# Reading an antibody interface on ribonuclease P protein

The starting design is an antibody Fv modelled against the protein component of ribonuclease P from Candidatus Moranbacteria. Nothing here is tested at the bench: all structures and effects on binding are computed predictions.

Target: MLTARFRLKNKKNFSKAFRQGKTVSNEALIMKYDEAGAGELKIGFSVGLKYSKKSSERNRVKRWMREAVRPLLGKIKRGYQIIFLVNSKFPYKQMSYSLIKEKLEDLLTRAKLLK

Starting design: VH: DVQLQESGPSLVKPSQTLSLTCSVTGDSISNDLWSWIRKFPGNRLEYMGYVGEFGYNYYNPSLKSRISITRDTSKNQYYLDLNSVTTEDTATYYCANSKGLYWGQGTLVTVSA VL: DIVLTQSPATLSVTPGNSVSLSCRASQSVENSLHWYQQKSHESPRLLIKYVDILESGIPSRFSGSGSGTDFTLSINSVETEDFGMYFCQQRLGFPYTFGGGTKLEIK

A model of the two together, with the target as the first chain:
């Protein structure tokens, strides 16, 4: 669980909130990000019904993403708001914590968001 | 330091199963994704696949029905099984983590009658 | 599968000169393009990740550039320990694929 200071608090329609932001993706995950107030870092996670109709699966993937980000929080550049989404074409049965960790680091590295 | 070492036979007959072991020291195999890569005569490299925790595997479609990559966290080892080999499977086989940072020394496996 | 085509297949160079090695992808791999060196009787060694990020311990005479489908590995002032094979790899789409390699040899 991320501490309250890093949570993206406005939960409605995350993708609309980043209209001027940038997007990077890989086969498993999509990251959208945009500038935020100086010194801020806000991170959100979204797993939609199009990916899985089972709430247990959606919550498990969300939990894996949160746990993968937690050790990286000190390394992520400040001044951004970030949302991680799943790529809907990637099958749930192939998701795992180690995969999500690697694919999150891939996105952060490619977007040049690591210090 | 993370170190990887391949072990297994250097000669396998056609139609048999090629079985290799990768022993990992210096880190737990639970902390990464672990892969097999092979280099054919003529210097062509092929990414065979990888395994993560929970046993889910990603195999190159060219190998799909013949390959199995498994792991044993208690021994800190992971394995390659390649069924129904032919002389075209003659290659140097490497274990590596999925990001390609750590590699074993490689082991030449010849498939010959 | 994403095909990576490396050129030239062989590059002969006198130590001290600079060289560039090319890798072209059959479709965009964005910046998920990595470079390996493999010397005779050794395992591949990661040189550069994500086009232009030098792996720890790699000499600064190595550099990378490019994006999308066209990528270049540059070696400024080649040293004798640099001779061997060079491979590009994409990790944007599975299966991950390697280029056919460029052999860097002494002239």
């Amino acid at each position: 669980m991320l501490t309250a200071r890093f949570r993206l608090k406005n939960k409605k329609n995350f993708s609309k909130a980043f209209r001027q932001g940038k997007t990077v993706s890989n086969e498993a995950l999509i990251m959208k990000y945009d500038e935020a107030g100086a010194g801020e870092l806000k991170i959100g996670f979204s797993v939609g019904l199009k990916y899985s109709k089972k709430s247990s699966e959606r919550n498990r993937v969300k939990r894996w993403m949160r746990e993968a980000v937690r050790p990286l929080l000190g390394k992520i550049k400040r001044g951004y708001q970030i949302i991680f989404l799943v790529n809907s074409k990637f099958p749930y049965k192939q998701m795992s914590y180690s995969l999500i960790k690697e694919k999150l680091e891939d996105l952060l590295t490619r977007a040049k968001l690591l210090k | 330091d993370v170190q990887l070492q391949e072990s297994g036979p250097s000669l396998v007959k056609p139609s048999q199963t090629l079985s290799l072991t990768c022993s990992v020291t210096g880190d737990s195999i639970s902390n990464d994704l672990w892969s097999w890569i092979r280099k054919f005569p003529g210097n062509r490299l092929e990414y065979m696949g990888y395994v993560g925790e929970f046993g889910y595997n990603y195999y190159n479609p060219s190998l799909k029905s013949r390959i199995s990559i498994t792991r044993d966290t208690s021994k800190n080892q992971y394995y390659l099984d390649l069924n129904s080999v032919t002389t075209e499977d003659t290659a140097t086989y490497y274990c590596a983590n999925s990001k390609g940072l750590y590699w074993g020394q490689g082991t030449l496996v010849t498939v010959s009658a | 599968d994403i095909v990576l085509t490396q050129s030239p297949a062989t590059l002969s160079v006198t130590p001290g000169n600079s060289v560039s090695l090319s890798c072209r992808a059959s479709q965009s791999v964005e910046n998920s393009l990595h470079w390996y060196q493999q010397k005779s009787h050794e395992s591949p060694r990661l040189l550069i990740k994500y086009v232009d990020i030098l792996e720890s311990g790699i000499p600064s005479r190595f550099s990378g550039s490019g994006s999308g489908t066209d990528f270049t590995l540059s070696i400024n002032s080649v040293e004798t320990e640099d001779f061997g094979m060079y491979f590009c790899q994409q990790r944007l789409g599975f299966p991950y694929t390697f280029g056919g390699g460029t052999k860097l040899e002494i002239k």

Numbering runs sequentially along each chain. Binder residues are marked heavy or light, and unmarked residues belong to the target.

The heavy chain covers the target from Phe90 to Glu105, with heavy Glu53 hydrogen-bonded to Tyr97 and Ser98. The light chain continues along the helix bearing Asp106 and Arg110, and reaches across to Glu27. Salt bridges join heavy Lys99 to Glu105, light Glu30 to Arg110, and light Asp52 to Lys112.

Each design is built on, and compared with, the best so far, called the template.

## The CDR3 loops and CDR-H2

What are heavy Ser98→Glu and light Ser32→Asn likely to do to binding? Likely diminish it greatly. In the template, heavy Ser98 hydrogen-bonds to Glu102, while light Ser32 only grazes Asp106. The variant has no reliable pose. Placing one carboxylate against another is a plausible cause, but the mutations are not tested separately. The starting design remains the template.

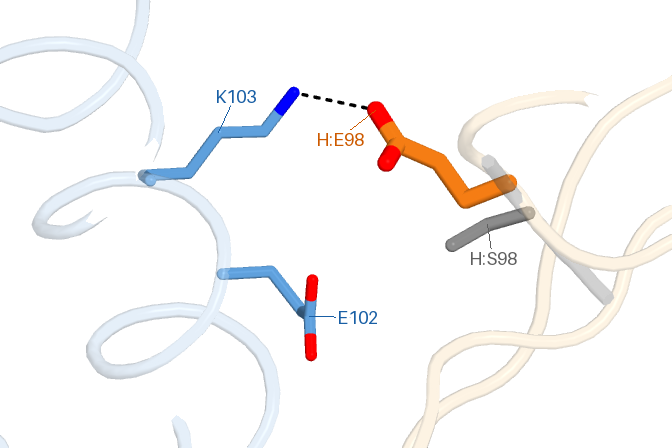
Heavy Ser98→Glu near Glu102 and Lys103, with the old side chain gray, the new one orange and target residues blue. Only one of the repeated predictions is pictured each time, with dashes for its possible hydrogen bonds; some don't hold up in repeat predictions, and the text doesn't count them.

True or false: light Phe94→Leu makes the design bind less tightly? False; it is predicted to bind more tightly. The phenylalanine makes no lasting contact, whereas the leucine rests against Glu27, suggesting that a smaller, branched side chain fits better. Heavy Tyr56 also gains packing on Met95 and Ser96, although heavy Leu33 and heavy Glu53 give some up. This design becomes the template.

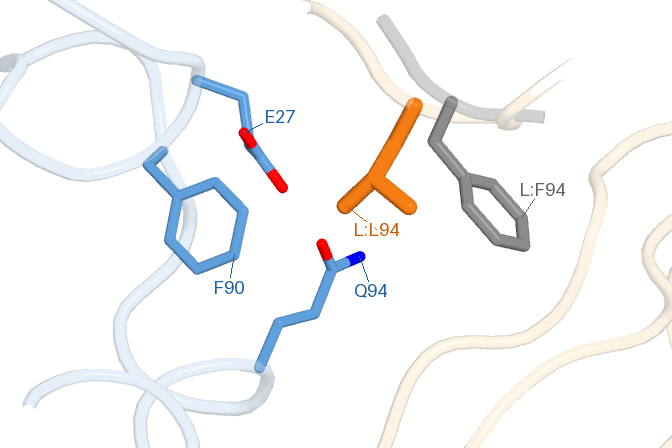
Light Phe94→Leu with Glu27, Phe90 and Gln94.

How does heavy Glu53→Phe compare with the template? It probably underperforms by a wide margin. The glutamate hydrogen-bonds to both the backbone and the side chain of Ser98. A phenyl ring can do neither, and the model finds no convincing pose, so this spot appears to need a well-placed hydrogen-bond acceptor. The glutamate stays.

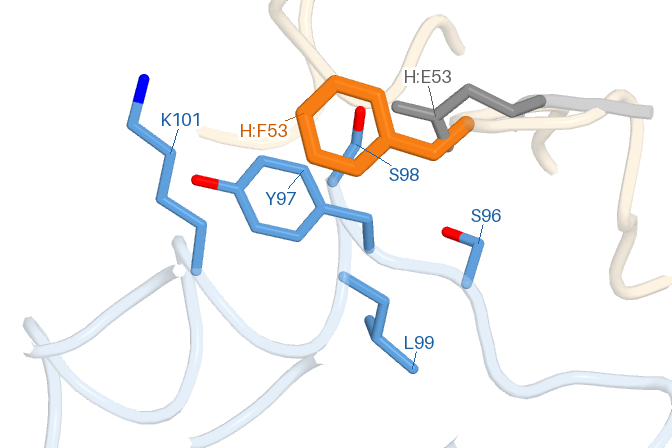
Heavy Glu53→Phe, laid onto the earlier design's pose, with Ser96, Tyr97 and Ser98.

What happens to binding with heavy Gly52→His and heavy Tyr56→Lys? It likely goes up. The glycine hardly reaches Ser96, but the histidine hydrogen-bonds to it. The lysine gives up the tyrosine's bond to Arg60 and its packing on Trp64, lying instead along Lys93 and Gln94 and bonding to the Met95 backbone. Either change could contribute, and both enter the template.

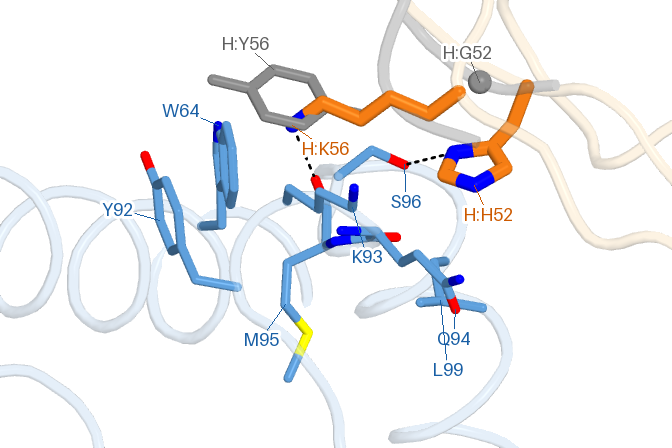
Heavy Tyr56→Lys and heavy Gly52→His with Lys93, Gln94, Met95 and Ser96.

## The salt bridges and the two Tyr50 side chains

What are heavy Lys99→Arg and light Glu30→Gln likely to do to binding? Likely weaken it severely. The lysine lies against Glu102 and pairs with Glu105, while the glutamate pairs with Arg110. Arginine keeps the positive charge and glutamine can still hydrogen-bond, yet no dependable pose emerges. The contacts do not explain so large a drop, and the template is unchanged.

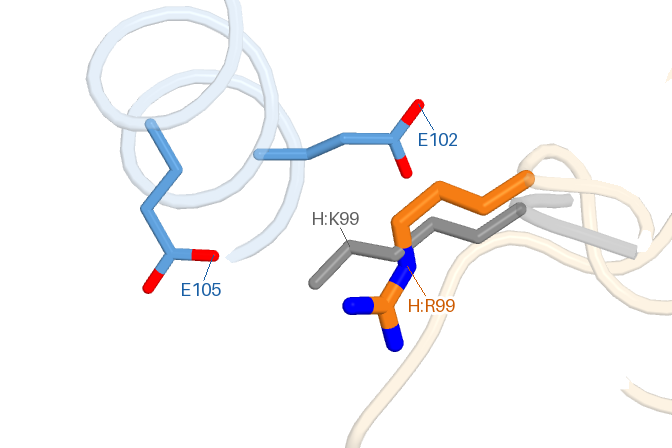
Heavy Lys99→Arg with Glu102 and Glu105.

True or false: combining heavy Tyr50→Ile, light Leu92→Ile and light Leu94→Phe loosens binding? True; predicted binding is far weaker. Heavy position 50 loses its faint contact with Leu99, light position 92 remains marginal, and light position 94 no longer rests on Glu27. That last mutation undoes an earlier gain and probably contributes, but the others may share the cost. None is kept.

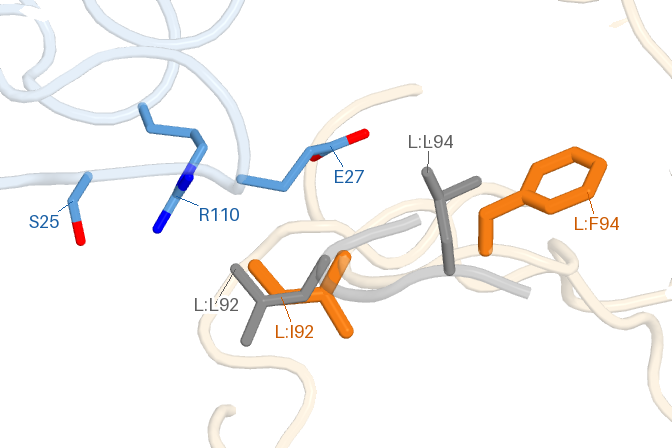
Light Leu92→Ile and light Leu94→Phe with Ser25, Glu27 and Arg110.

How does a design with heavy Leu33→Pro, heavy Tyr50→Gln, heavy Ser98→Leu and light Asp52→Tyr fare? It probably falls far short of the template. The antibody adopts a different pose, with the three new heavy residues meeting Arg19 or Gln20 and the new light tyrosine finding no stable partner. Losing heavy Leu33's packing on Ser98 and Leu99, along with heavy Ser98's bond to Glu102, may unseat the original arrangement. All four are discarded.

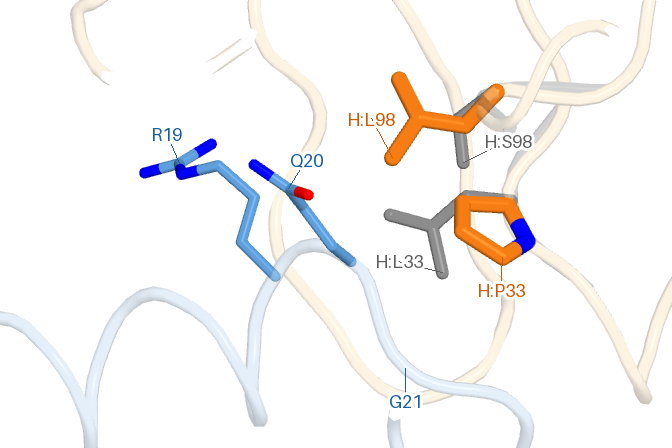
Heavy Leu33→Pro and heavy Ser98→Leu with Arg19, Gln20 and Gly21, the old binder laid onto the new pose.

What happens to binding with light Tyr50→Arg and light Leu92→Pro? It likely drops sharply. The tyrosine hydrogen-bonds to Asp106 and lies against Asp106, Thr109 and Arg110, while the leucine only brushes the target. The variant has no trustworthy pose. Arginine may be repelled by Arg110, and proline may distort CDR-L3. The template stands.

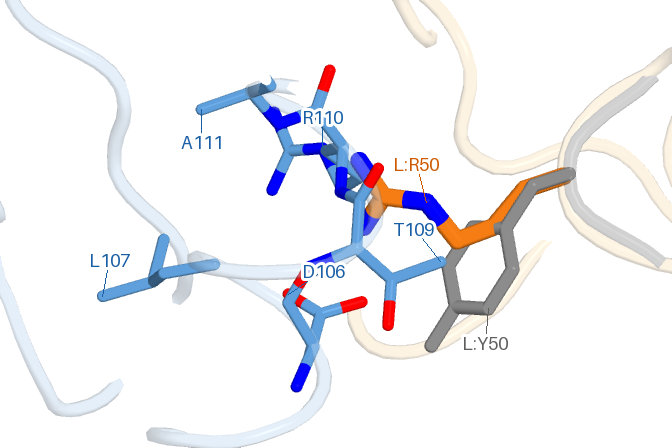
Light Tyr50→Arg, laid onto the earlier design's pose, with Asp106, Thr109 and Arg110.

What is light Tyr50→Phe alone likely to do to binding? Likely reduce it greatly. The ring remains and only the hydroxyl is removed, yet the model again cannot place the antibody with confidence. This points to the tyrosine's hydrogen bond with Asp106 as an anchor that ring packing cannot replace. The tyrosine is retained.

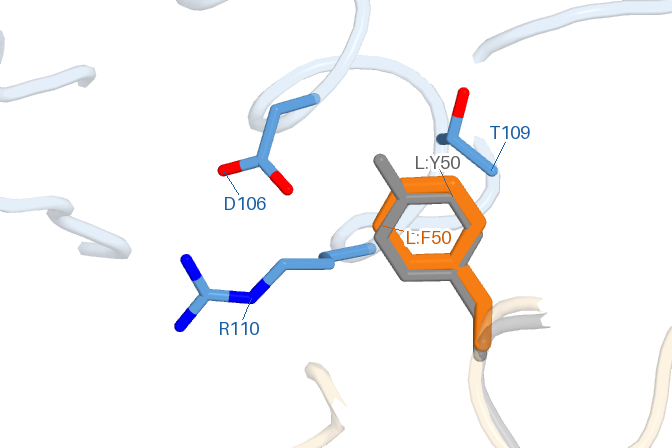
Light Tyr50→Phe, laid onto the earlier design's pose, with Asp106, Thr109 and Arg110.

## The edges of the site and the Glu102 patch

True or false: heavy Phe54→Gly, heavy Asn57→Thr, light Val29→Ile and light Glu30→Gln together weaken binding? False; the model expects it to tighten. Heavy position 57 goes from grazing Gln94 to bonding with it through the binder's backbone. Light Gln30 holds Arg110 by a hydrogen bond in place of the salt bridge, so that charge appears dispensable here. The other two positions make no persistent contact before or after. All four join the template, with their individual shares unknown.

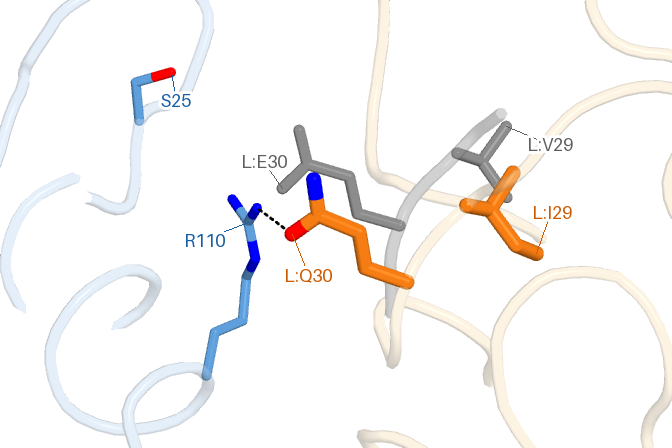
Light Glu30→Gln and light Val29→Ile with Ser25 and Arg110.

How does the design with heavy Asp32→Asn, heavy Lys99→Arg and light Leu92→Gln measure up? It probably outperforms the template. Asparagine removes a negative charge close to Glu102, and arginine preserves the lysine's contacts with Glu102 and Glu105. Glutamine replaces a barely engaged leucine and hydrogen-bonds to Ser25 and Arg110, while heavy Tyr50 gains a bond to Glu27. Less repulsion and better polar pairing could both help, and all three mutations carry forward. Heavy Arg99 and light Gln30, so costly as a pair earlier, now coexist, which suggests that their effect depends on the surrounding sequence.

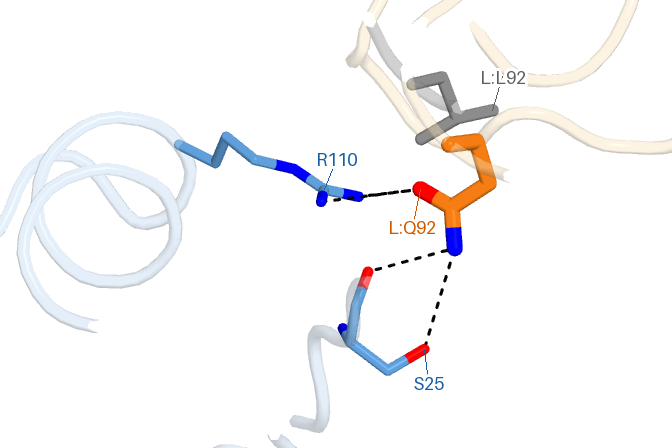
Light Leu92→Gln with Ser25 and Arg110.

What happens to binding with heavy Asn32→Val, heavy Leu33→Ile, heavy Glu53→Tyr and heavy Arg99→Asn? It likely falls steeply. Valine and isoleucine keep their predecessors' contacts. Tyrosine, however, loses the glutamate's hydrogen bonds to Tyr97 and Ser98, echoing the poor result with phenylalanine. Asparagine, short and neutral, gives up the Glu105 salt bridge and the packing on Glu102. Those two mutations are the likeliest causes, and the template stays as it is.

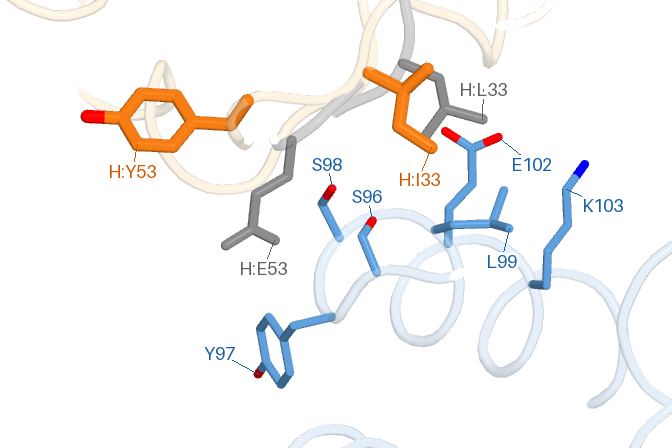
Heavy Leu33→Ile and heavy Glu53→Tyr with Tyr97, Ser98, Leu99 and Glu102.

## The light chain around Ser25, Glu27 and Arg110

What are light Leu94→Gln and light Tyr96→Gly likely to do to binding? Likely diminish it. Glutamine keeps the packing on Glu27 and adds a hydrogen bond to it. Glycine, though, forfeits the tyrosine's bonds to Glu27 and Lys103, and the links from heavy Tyr50 to Glu27 and light Gln92 to Ser25 also lapse. The new bond apparently cannot make up for that network, and neither mutation is adopted.

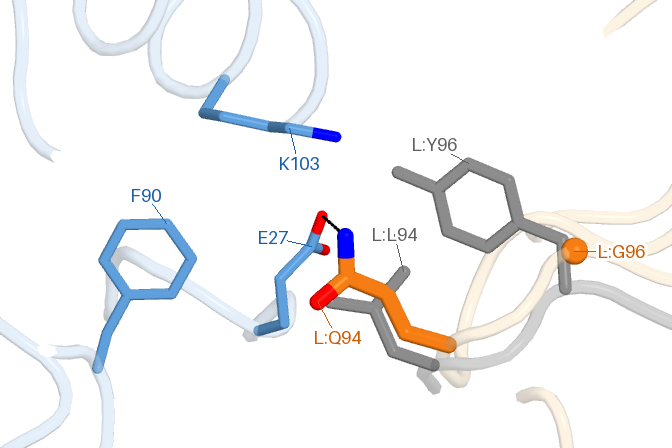
Light Leu94→Gln and light Tyr96→Gly with Glu27, Phe90 and Lys103.

True or false: the variant with heavy Asn31→His and light Ser32→Leu binds less tightly? True, according to the prediction. Histidine skims Ser98 just as asparagine does, while leucine presses on Arg110, which serine scarcely reaches. Light Arg91 gains a salt bridge with Glu102, but heavy Leu33 loses its packing there and heavy Tyr50 releases Glu27. These mixed changes offer no clear explanation. The template is kept.

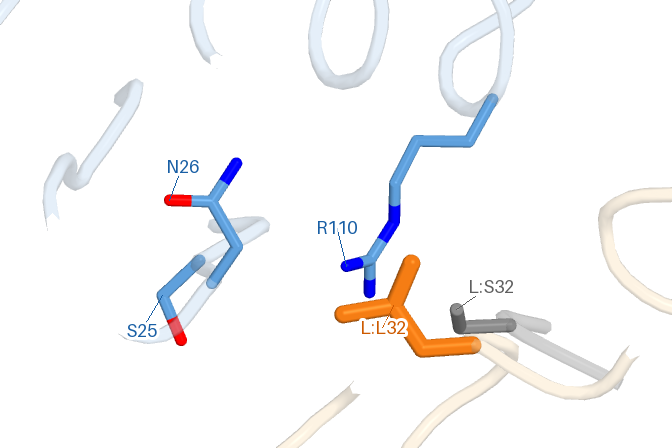
Light Ser32→Leu with Ser25, Asn26 and Arg110.

How do heavy His52→Gly, light Ile29→Val and light Gln92→Leu affect the design? It probably underperforms the template. All three restore starting residues. Glycine surrenders the histidine's bonds to Gln94 and Ser96 and its packing on Leu99, leucine cannot bond to Ser25 or Arg110, and valine loses only a glancing contact. Heavy Glu53 also loses its bonds to Ser98. The result supports the histidine and glutamine without separating their roles, and the reversions are dropped.

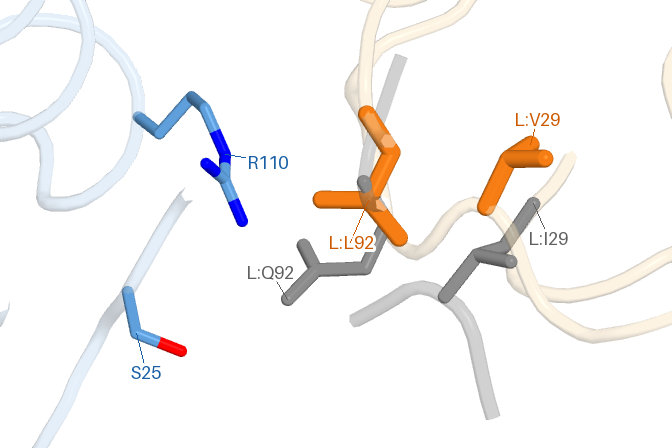
Light Gln92→Leu and light Ile29→Val with Ser25 and Arg110.

## What this target wants

The best design is the template completed by heavy Asp32→Asn, heavy Lys99→Arg and light Leu92→Gln. Its interface is modelled with confidence, and it is predicted to bind far better than the starting design.

Final design: VH: DVQLQESGPSLVKPSQTLSLTCSVTGDSISNNLWSWIRKFPGNRLEYMGYVHEGGKTYYNPSLKSRISITRDTSKNQYYLDLNSVTTEDTATYYCANSRGLYWGQGTLVTVSA VL: DIVLTQSPATLSVTPGNSVSLSCRASQSIQNSLHWYQQKSHESPRLLIKYVDILESGIPSRFSGSGSGTDFTLSINSVETEDFGMYFCQQRQGLPYTFGGGTKLEIK

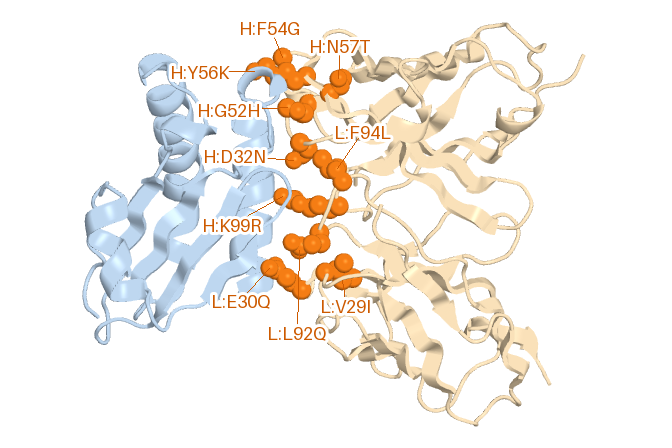
The whole final complex, with the target pale blue, the binder pale orange and side chains that differ from the start as orange spheres.

The predictions favor a largely polar interface. Single mutations give the clearest evidence: glutamate at heavy 53 for Tyr97 and Ser98, tyrosine with its hydroxyl at light 50 for Asp106, and leucine over phenylalanine at light 94 beside Glu27.

With less certainty, since these positions change only in groups, they favor histidine at heavy 52, lysine at heavy 56 and threonine at heavy 57 along Lys93 to Ser96. Near Glu102 and Glu105, they prefer neutral asparagine at heavy 32, an aliphatic side chain at heavy 33, serine at heavy 98 and a long positive side chain at heavy 99. Glutamines at light 30 and 92 suit Ser25 and Arg110, while tyrosines at heavy 50 and light 96 hold Glu27.

The models disfavor aromatic rings at heavy 53 and loss of the light Tyr50 hydroxyl. They also suggest avoiding negative charge beside Glu102, and bulk that comes at the expense of an established hydrogen bond.